# Fitting a minibinder to a cupin's strands and loops

A protein surface that mixes greasy side chains with charged ones poses an awkward problem. A binder has to cover the nonpolar parts, yet every charge it pulls out of water needs a new partner. The site considered here, on an (S)-ureidoglycine aminohydrolase cupin domain-containing protein from an unclassified Bradyrhizobium, offered just such a mixture.

The target sequence: MNRLIAFRDCQVEPAINTPFFAELLSGDPTTTAWRLAKTDDGQVSSGFWSATPAKWRMDYKVWEFCQILEGTCVITPDGGLPQEFGPGDTFVCEPGLCGTWEVTSLLKKAFVVRRV

The starting minibinder, 81 residues long: QLEKYRKELRGYMGPVDEEDVAKIIVKTMRAALEEGEYKEAIKLYEGFIQFVKNNPEIKEKVKDLVKEAEKISKEAKKKVQ

Co-folded model of the target and the binder:
Amino acid sequence: MNRLIAFRDCQVEPAINTPFFAELLSGDPTTTAWRLAKTDDGQVSSGFWSATPAKWRMDYKVWEFCQILEGTCVITPDGGLPQEFGPGDTFVCEPGLCGTWEVTSLLKKAFVVRRV
Amino acid sequence: QLEKYRKELRGYMGPVDEEDVAKIIVKTMRAALEEGEYKEAIKLYEGFIQFVKNNPEIKEKVKDLVKEAEKISKEAKKKVQ
Repeated sequence: MNRLIAFRDCQVEPAINTPFFAELLSGDPTTTAWRLAKTDDGQVSSGFWSATPAKWRMDYKVWEFCQILEGTCVITPDGGLPQEFGPGDTFVCEPGLCGTWEVTSLLKKAFVVRRV
Repeated sequence: QLEKYRKELRGYMGPVDEEDVAKIIVKTMRAALEEGEYKEAIKLYEGFIQFVKNNPEIKEKVKDLVKEAEKISKEAKKKVQ
């Protein structure tokens, strides 16, 4: 039994969505999710995520680690300053983070999400 | 209750489990119907069906949710008149 999962070797059918339920401020995004590794209890999920340009309001209900692989985004916490992230940047969005997420150019990121 | 579910759906913009998204969509539809937001329930149904179509791997897992969503949409259409 091989308990090592190398993301570069995974062949999964991605989930492709137009998130009709999002609180969009601009754009008409298409999102793509590659779900590559998940714990048996379903509490931690990881993989790749991509989105076309858009801006939306967010209210984080999960803990999420992100590493930007391609493109750029701007995250603005309510009451805070906008912060831009591009390839190689890493950050965490913690539960309770409210603000805006903006994809400014076609974005791809690696993620780890934990339900809280 | 409708605003609660709207807010929860907003948190699903990222890479969340599609089966969980399906559950929250249908809960939002039910709340919309109960609170008299009939056009919203109908619009949510249309998006939900496309969402399931785009994610065929969950189709069997959510087929009961699809049936419930269809009933909610039909009832909302009668009331929007």

All structures were computer models, and each effect on binding was predicted from them rather than measured.

In the starting model, a binder loop set M13 and P15 against a largely nonpolar patch that included target W49 and W56. Binder L9, V21, I25 and L44 covered target F20 and F21, while binder R10, D17, E18 and D20 formed salt bridges. In each round, a script mutated the template, meaning the best design so far.

## Round 1: I24L

I24L, in the binder's second helix, gave neither a better nor a poorer predicted binder. Neither isomer made steady contact with the target. A salt bridge appeared elsewhere, between binder D17 and target R115, but the starting design remained the template.

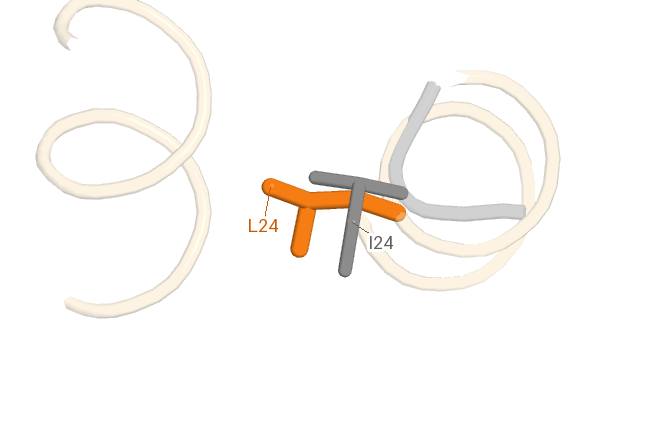
I24L, with the old side chain gray and the new one orange; target residues, blue in close-ups, are too distant to appear here. The close-ups each come from a single predicted structure, whose polar contacts are dashed; only those that persist from model to model count as bonds in the text.

## Round 2: D17Y and E18V

Pairing D17Y in the loop with E18V in helix 2 produced a comparable predicted binder, and neither was kept. Tyrosine gave up aspartate's salt bridge to target K38, lay against target Q43, S45, V113 and R115, and hydrogen-bonded to the backbone of Q43 and V113. Valine lost glutamate's salt bridge to target R35 and only grazed it. Gains and losses may have cancelled.

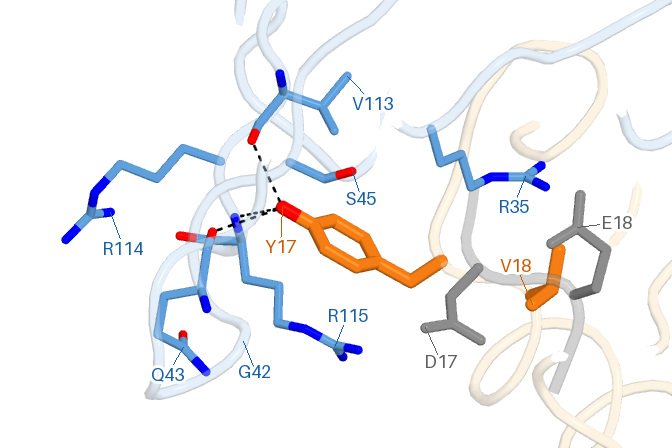
D17Y and E18V, with target R35, Q43, S45, V113 and R115.

## Round 3: M13F

With M13F in the loop, the design was about as good a predicted binder as the template, which stayed. Methionine had touched target P19, P29 and W56, whereas phenylalanine settled among W49, W56 and W101. This looked like an even exchange of nonpolar contacts.

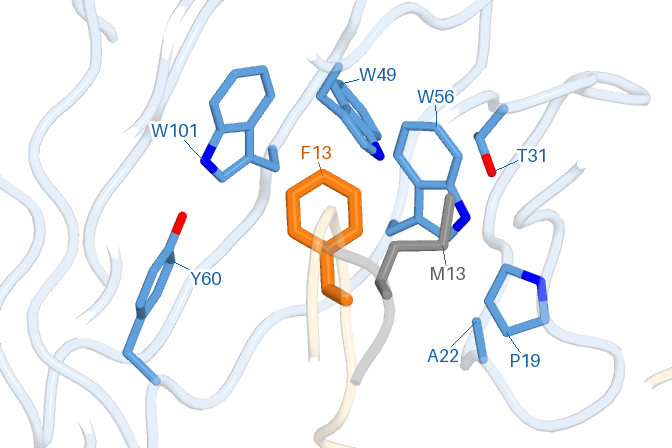
M13F among target P19, W49, W56 and W101.

## Round 4: G11S

The helix 1 mutation G11S left the design a similar predicted binder and was dropped. Serine reached target D59, which glycine had only brushed, but so small an addition apparently counted for little.

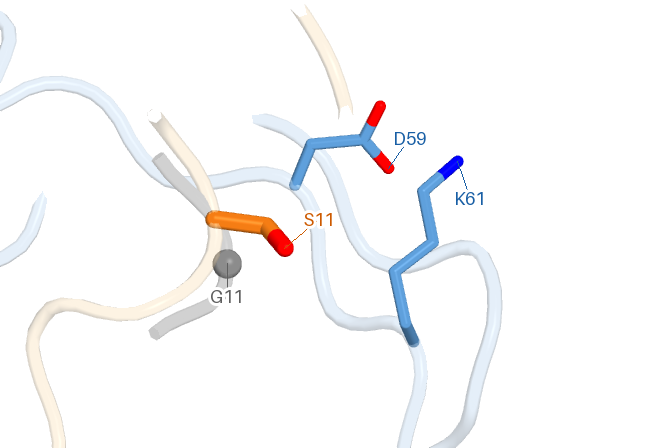
G11S beside target D59 and K61.

## Round 5: M13L and V16Q

Two loop mutations, M13L and V16Q, made a predicted binder on a par with the template, so neither carried forward. Leucine stayed against target P19 and W56 and traded P29 for A22. Binder position 16 hydrogen-bonded to target R35 through its backbone, which glutamine supplied just as valine had.

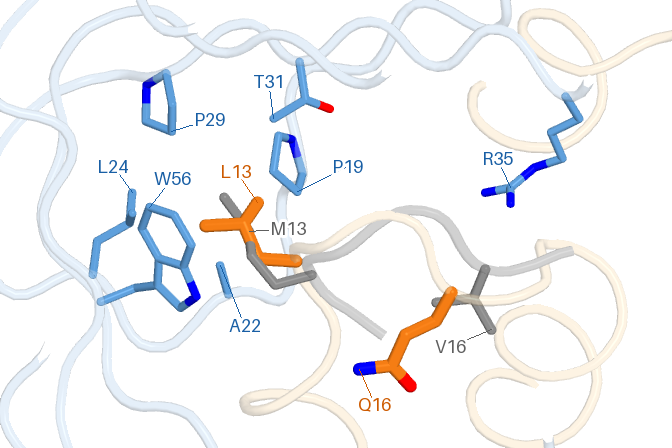
M13L and V16Q, with target P19, A22, P29, R35 and W56.

## Round 6: M13I and G47L

M13I in the loop and G47L in helix 3 together yielded a roughly equivalent predicted binder. Isoleucine kept target W56 but exchanged P19 and P29 for A22 and M58. Leucine met target P19 and F21, where glycine had only skimmed F20.

The binder also shifted, moving its I25 from target F20 to F21 and breaking the salt bridge between its R10 and target E23. That may have offset the added contact, and the template stood.

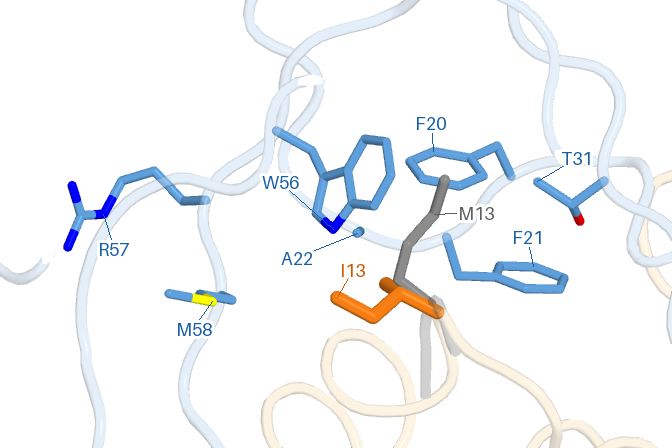
M13I near target F20, F21, A22, W56 and M58.

## Round 7: V16S

After V16S in the loop, the design was much the same as a predicted binder, and valine stayed. The backbone hydrogen bond to target R35 survived again, suggesting that the side chain here mattered little.

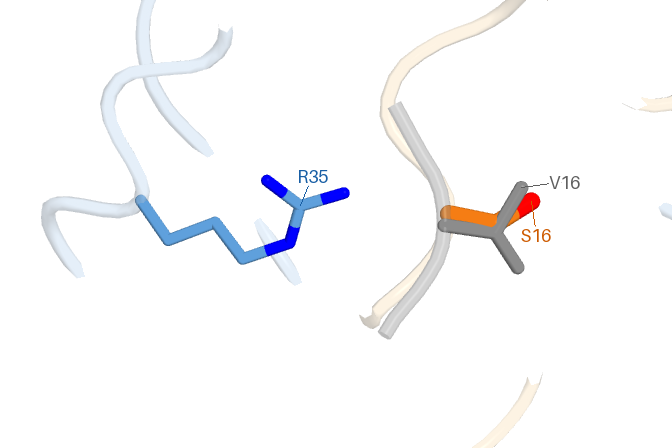
V16S next to target R35.

## Round 8: G47L and N54K

Combining G47L and N54K, both in helix 3, made a poorer predicted binder, which was discarded. Glycine had lightly touched target F20, and asparagine target I16 and N17. The mutant could not be placed reliably on the target, so contacts could not explain the decline. G47L had been tolerated alongside M13I, which cast suspicion on the lysine or the pairing, but N54K was never tried alone.

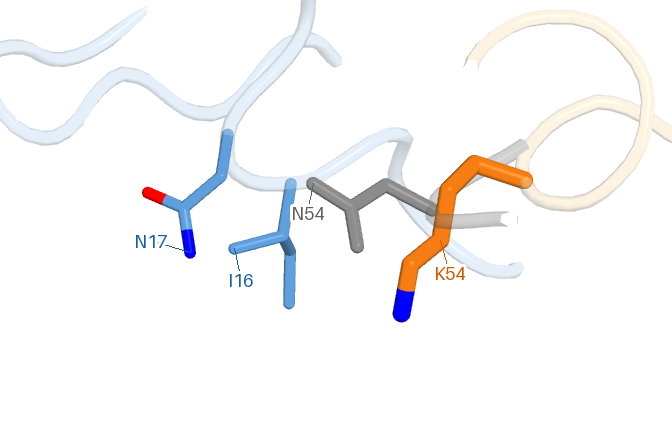
N54K beside target I16 and N17.

## Round 9: Y12F

Y12F removed a hydroxyl from the loop and gave an about equally good predicted binder. Phenylalanine rested more fully against target F21 than tyrosine had, but the closer fit did not earn it a place in the template.

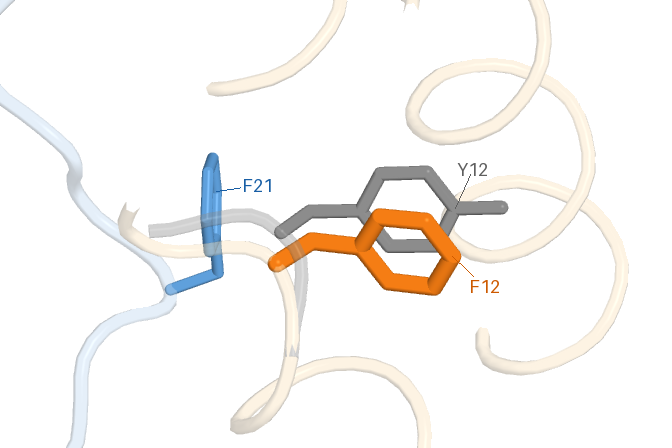
Y12F with target F21.

## Round 10: M13Y

The loop variant M13Y was no better or poorer as a predicted binder and was set aside. Tyrosine retained target W56 and replaced the contacts to P19 and P29 with F20, A22, M58 and Y60. The binder shifted, again losing its R10 salt bridge to target E23, and its F51 left target N17. The pocket seemed to accept tyrosine only with some rearrangement.

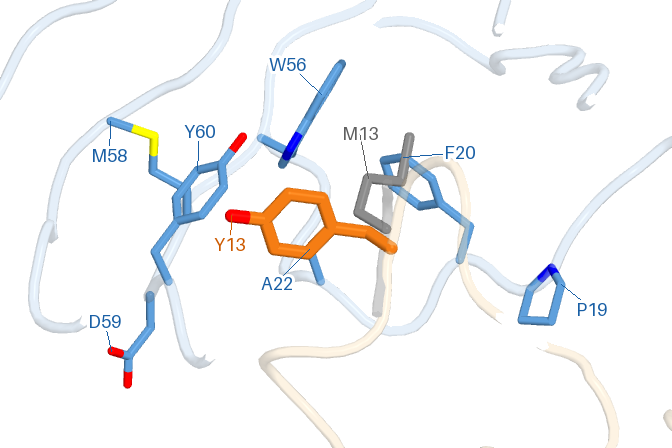
M13Y among target F20, A22, W56, M58 and Y60.

## Round 11: Y12H

As a predicted binder, the loop mutant Y12H was level with the template and did not replace it. Histidine, like tyrosine, scarcely reached target F21, although binder M13 picked up target A22. Position 12 appeared indifferent to which of these rings it carried.

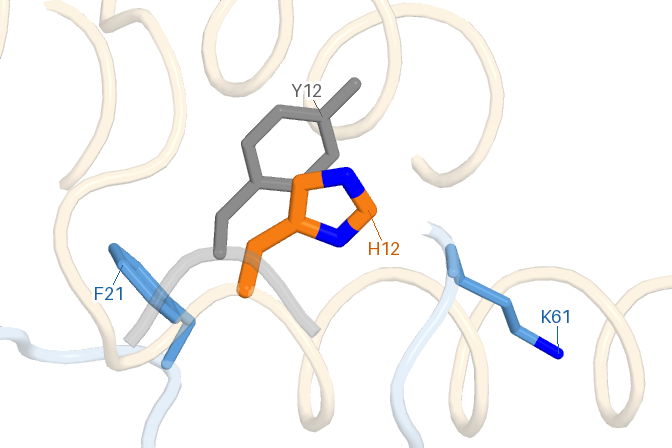
Y12H near target F21 and K61.

## Round 12: R10A

Trimming helix 1 with R10A resulted in a similarly good predicted binder, and arginine was retained. Alanine lost the salt bridge to target E23 and made only glancing contact with F21, E23 and R57. The ion pair was probably worth little, as is common when water competes for both charges.

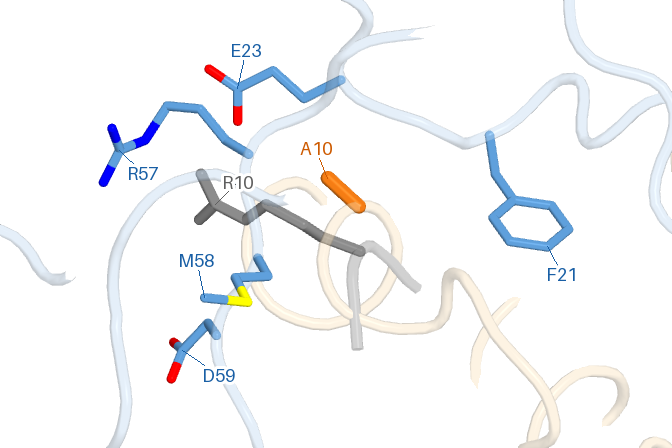
R10A with target F21, E23 and R57.

## Round 13: D17F

D17F, in the loop, made a better predicted binder and became the template. In place of aspartate's salt bridge to target K38, phenylalanine spread across target Q43, V44, S45, V62, V113, R114 and R115. Binder E19 gained a salt bridge to target R115, though binder K61 came near the like-charged target K38 and binder F51 left target N17.

The valines and the carbon stretches of the polar side chains plausibly suited a flat, nonpolar ring. Tyrosine had reached the same patch in round 2 without a net gain, perhaps because of its hydroxyl or the accompanying E18V.

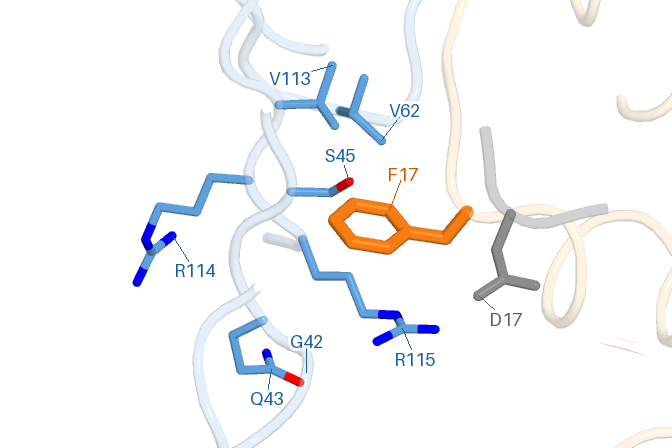
D17F with target Q43, S45, V62, V113, R114 and R115.

## Round 14: M13F and K43E

Adding M13F in the loop and K43E in helix 3 produced a better predicted binder again, and both were carried forward. In this template, methionine had contacted target P19, A22, P29 and W56. Phenylalanine gave up P29 and added T31 and W49, while binder F51 met target F21. Binder position 43 had no lasting contact before or after.

Neither mutation could claim the credit, since M13F alone had made no difference in round 3. The ring may have fitted better with binder F17 present, or K43E may have acted indirectly through charge.

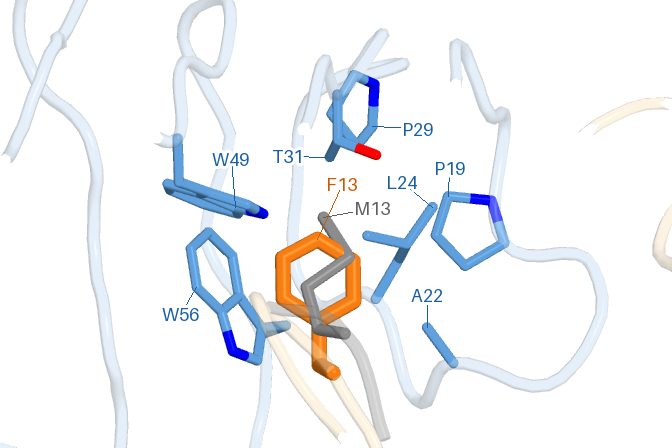
M13F among target P19, A22, T31, W49 and W56.

## Round 15: F17M and K61R

With F17M in the loop and K61R in helix 4, the design was a far poorer predicted binder, and both were rejected. Methionine held on to target S45, V113 and R115 but lost Q43, V44, V62 and R114. Binder E19 also lost its salt bridge to target R115, though binder N54 gained contact with target I16. Arginine, like lysine, left a positive charge near target K38. Losing the ring's broad coverage seemed the likelier cause, but the mutations were not tested separately.

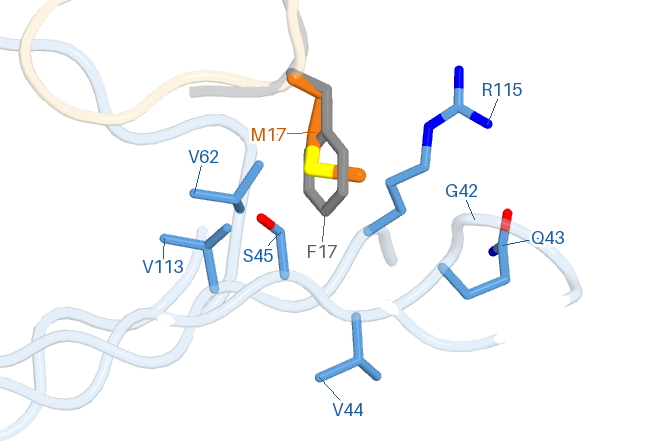
F17M with target Q43, V44, S45, V62, V113 and R115.

## Round 16: E18P

E18P, at the start of helix 2, gave a better predicted binder and entered the template. Proline still leaned on target R35, without glutamate's salt bridge, and the backbone hydrogen bond to R35 passed from binder V16 to P15. Binder P15 also lost touch with target K109. Proline often suits a helix's first turn and may have steadied the neighbouring loop, something valine in round 2 was less equipped to do.

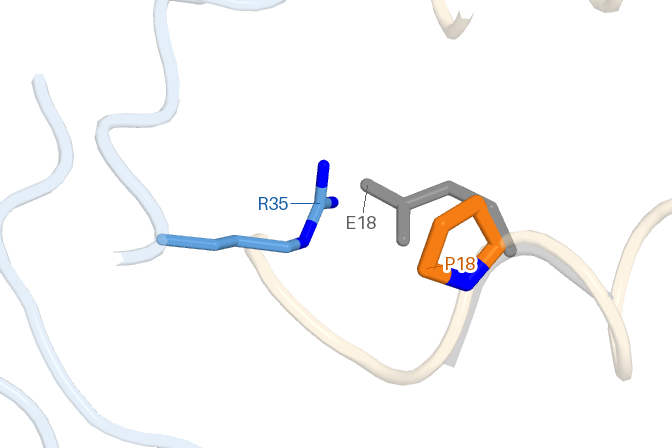
E18P beside target R35.

## The resulting design

The best design came from round 16 and carried M13F, D17F, E18P and K43E. It was a far better predicted binder than the starting design, with a confidently modelled interface.

Its sequence: QLEKYRKELRGYFGPVFPEDVAKIIVKTMRAALEEGEYKEAIELYEGFIQFVKNNPEIKEKVKDLVKEAEKISKEAKKKVQ

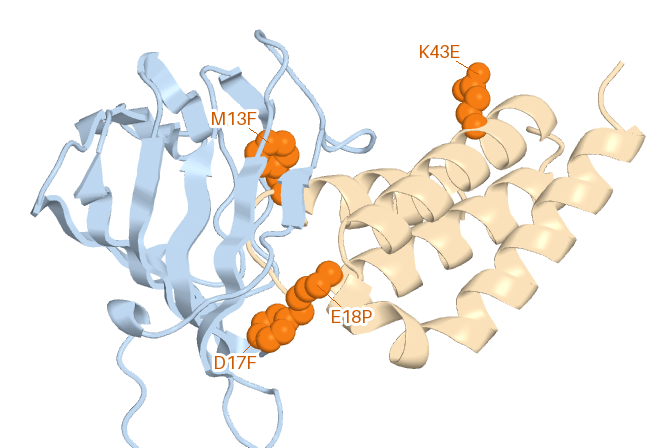
The whole final complex, with the target pale blue, the binder pale orange and the side chains that differ from the start as orange spheres.

## What this target wants from a binder

The predictions favored a binder loop carrying two phenylalanines. The clearest case was F17, spread over the target surface around V44, V62 and V113. F13 sat against target W49 and W56, although that pocket tolerated several side chains and the gain came only alongside K43E. Between the rings, binder P15 met target W49 and F111 and offered its backbone to R35. At binder position 18, proline was preferred to a salt-bridging glutamate.

Around that loop, the favored design covered target F20 and F21 with nonpolar L9, V21, I25 and F51. Its acidic E19 and D20 paired with target R115, and its E57 with target R35.

The predictions argued against combining F17M with K61R, or G47L with N54K, and the substitutions tried at binder positions 10, 11, 12, 16 and 24 offered no clear gain. They also gave little reason to protect every salt bridge: at positions 17 and 18, a well-placed nonpolar ring was favored over the original charge.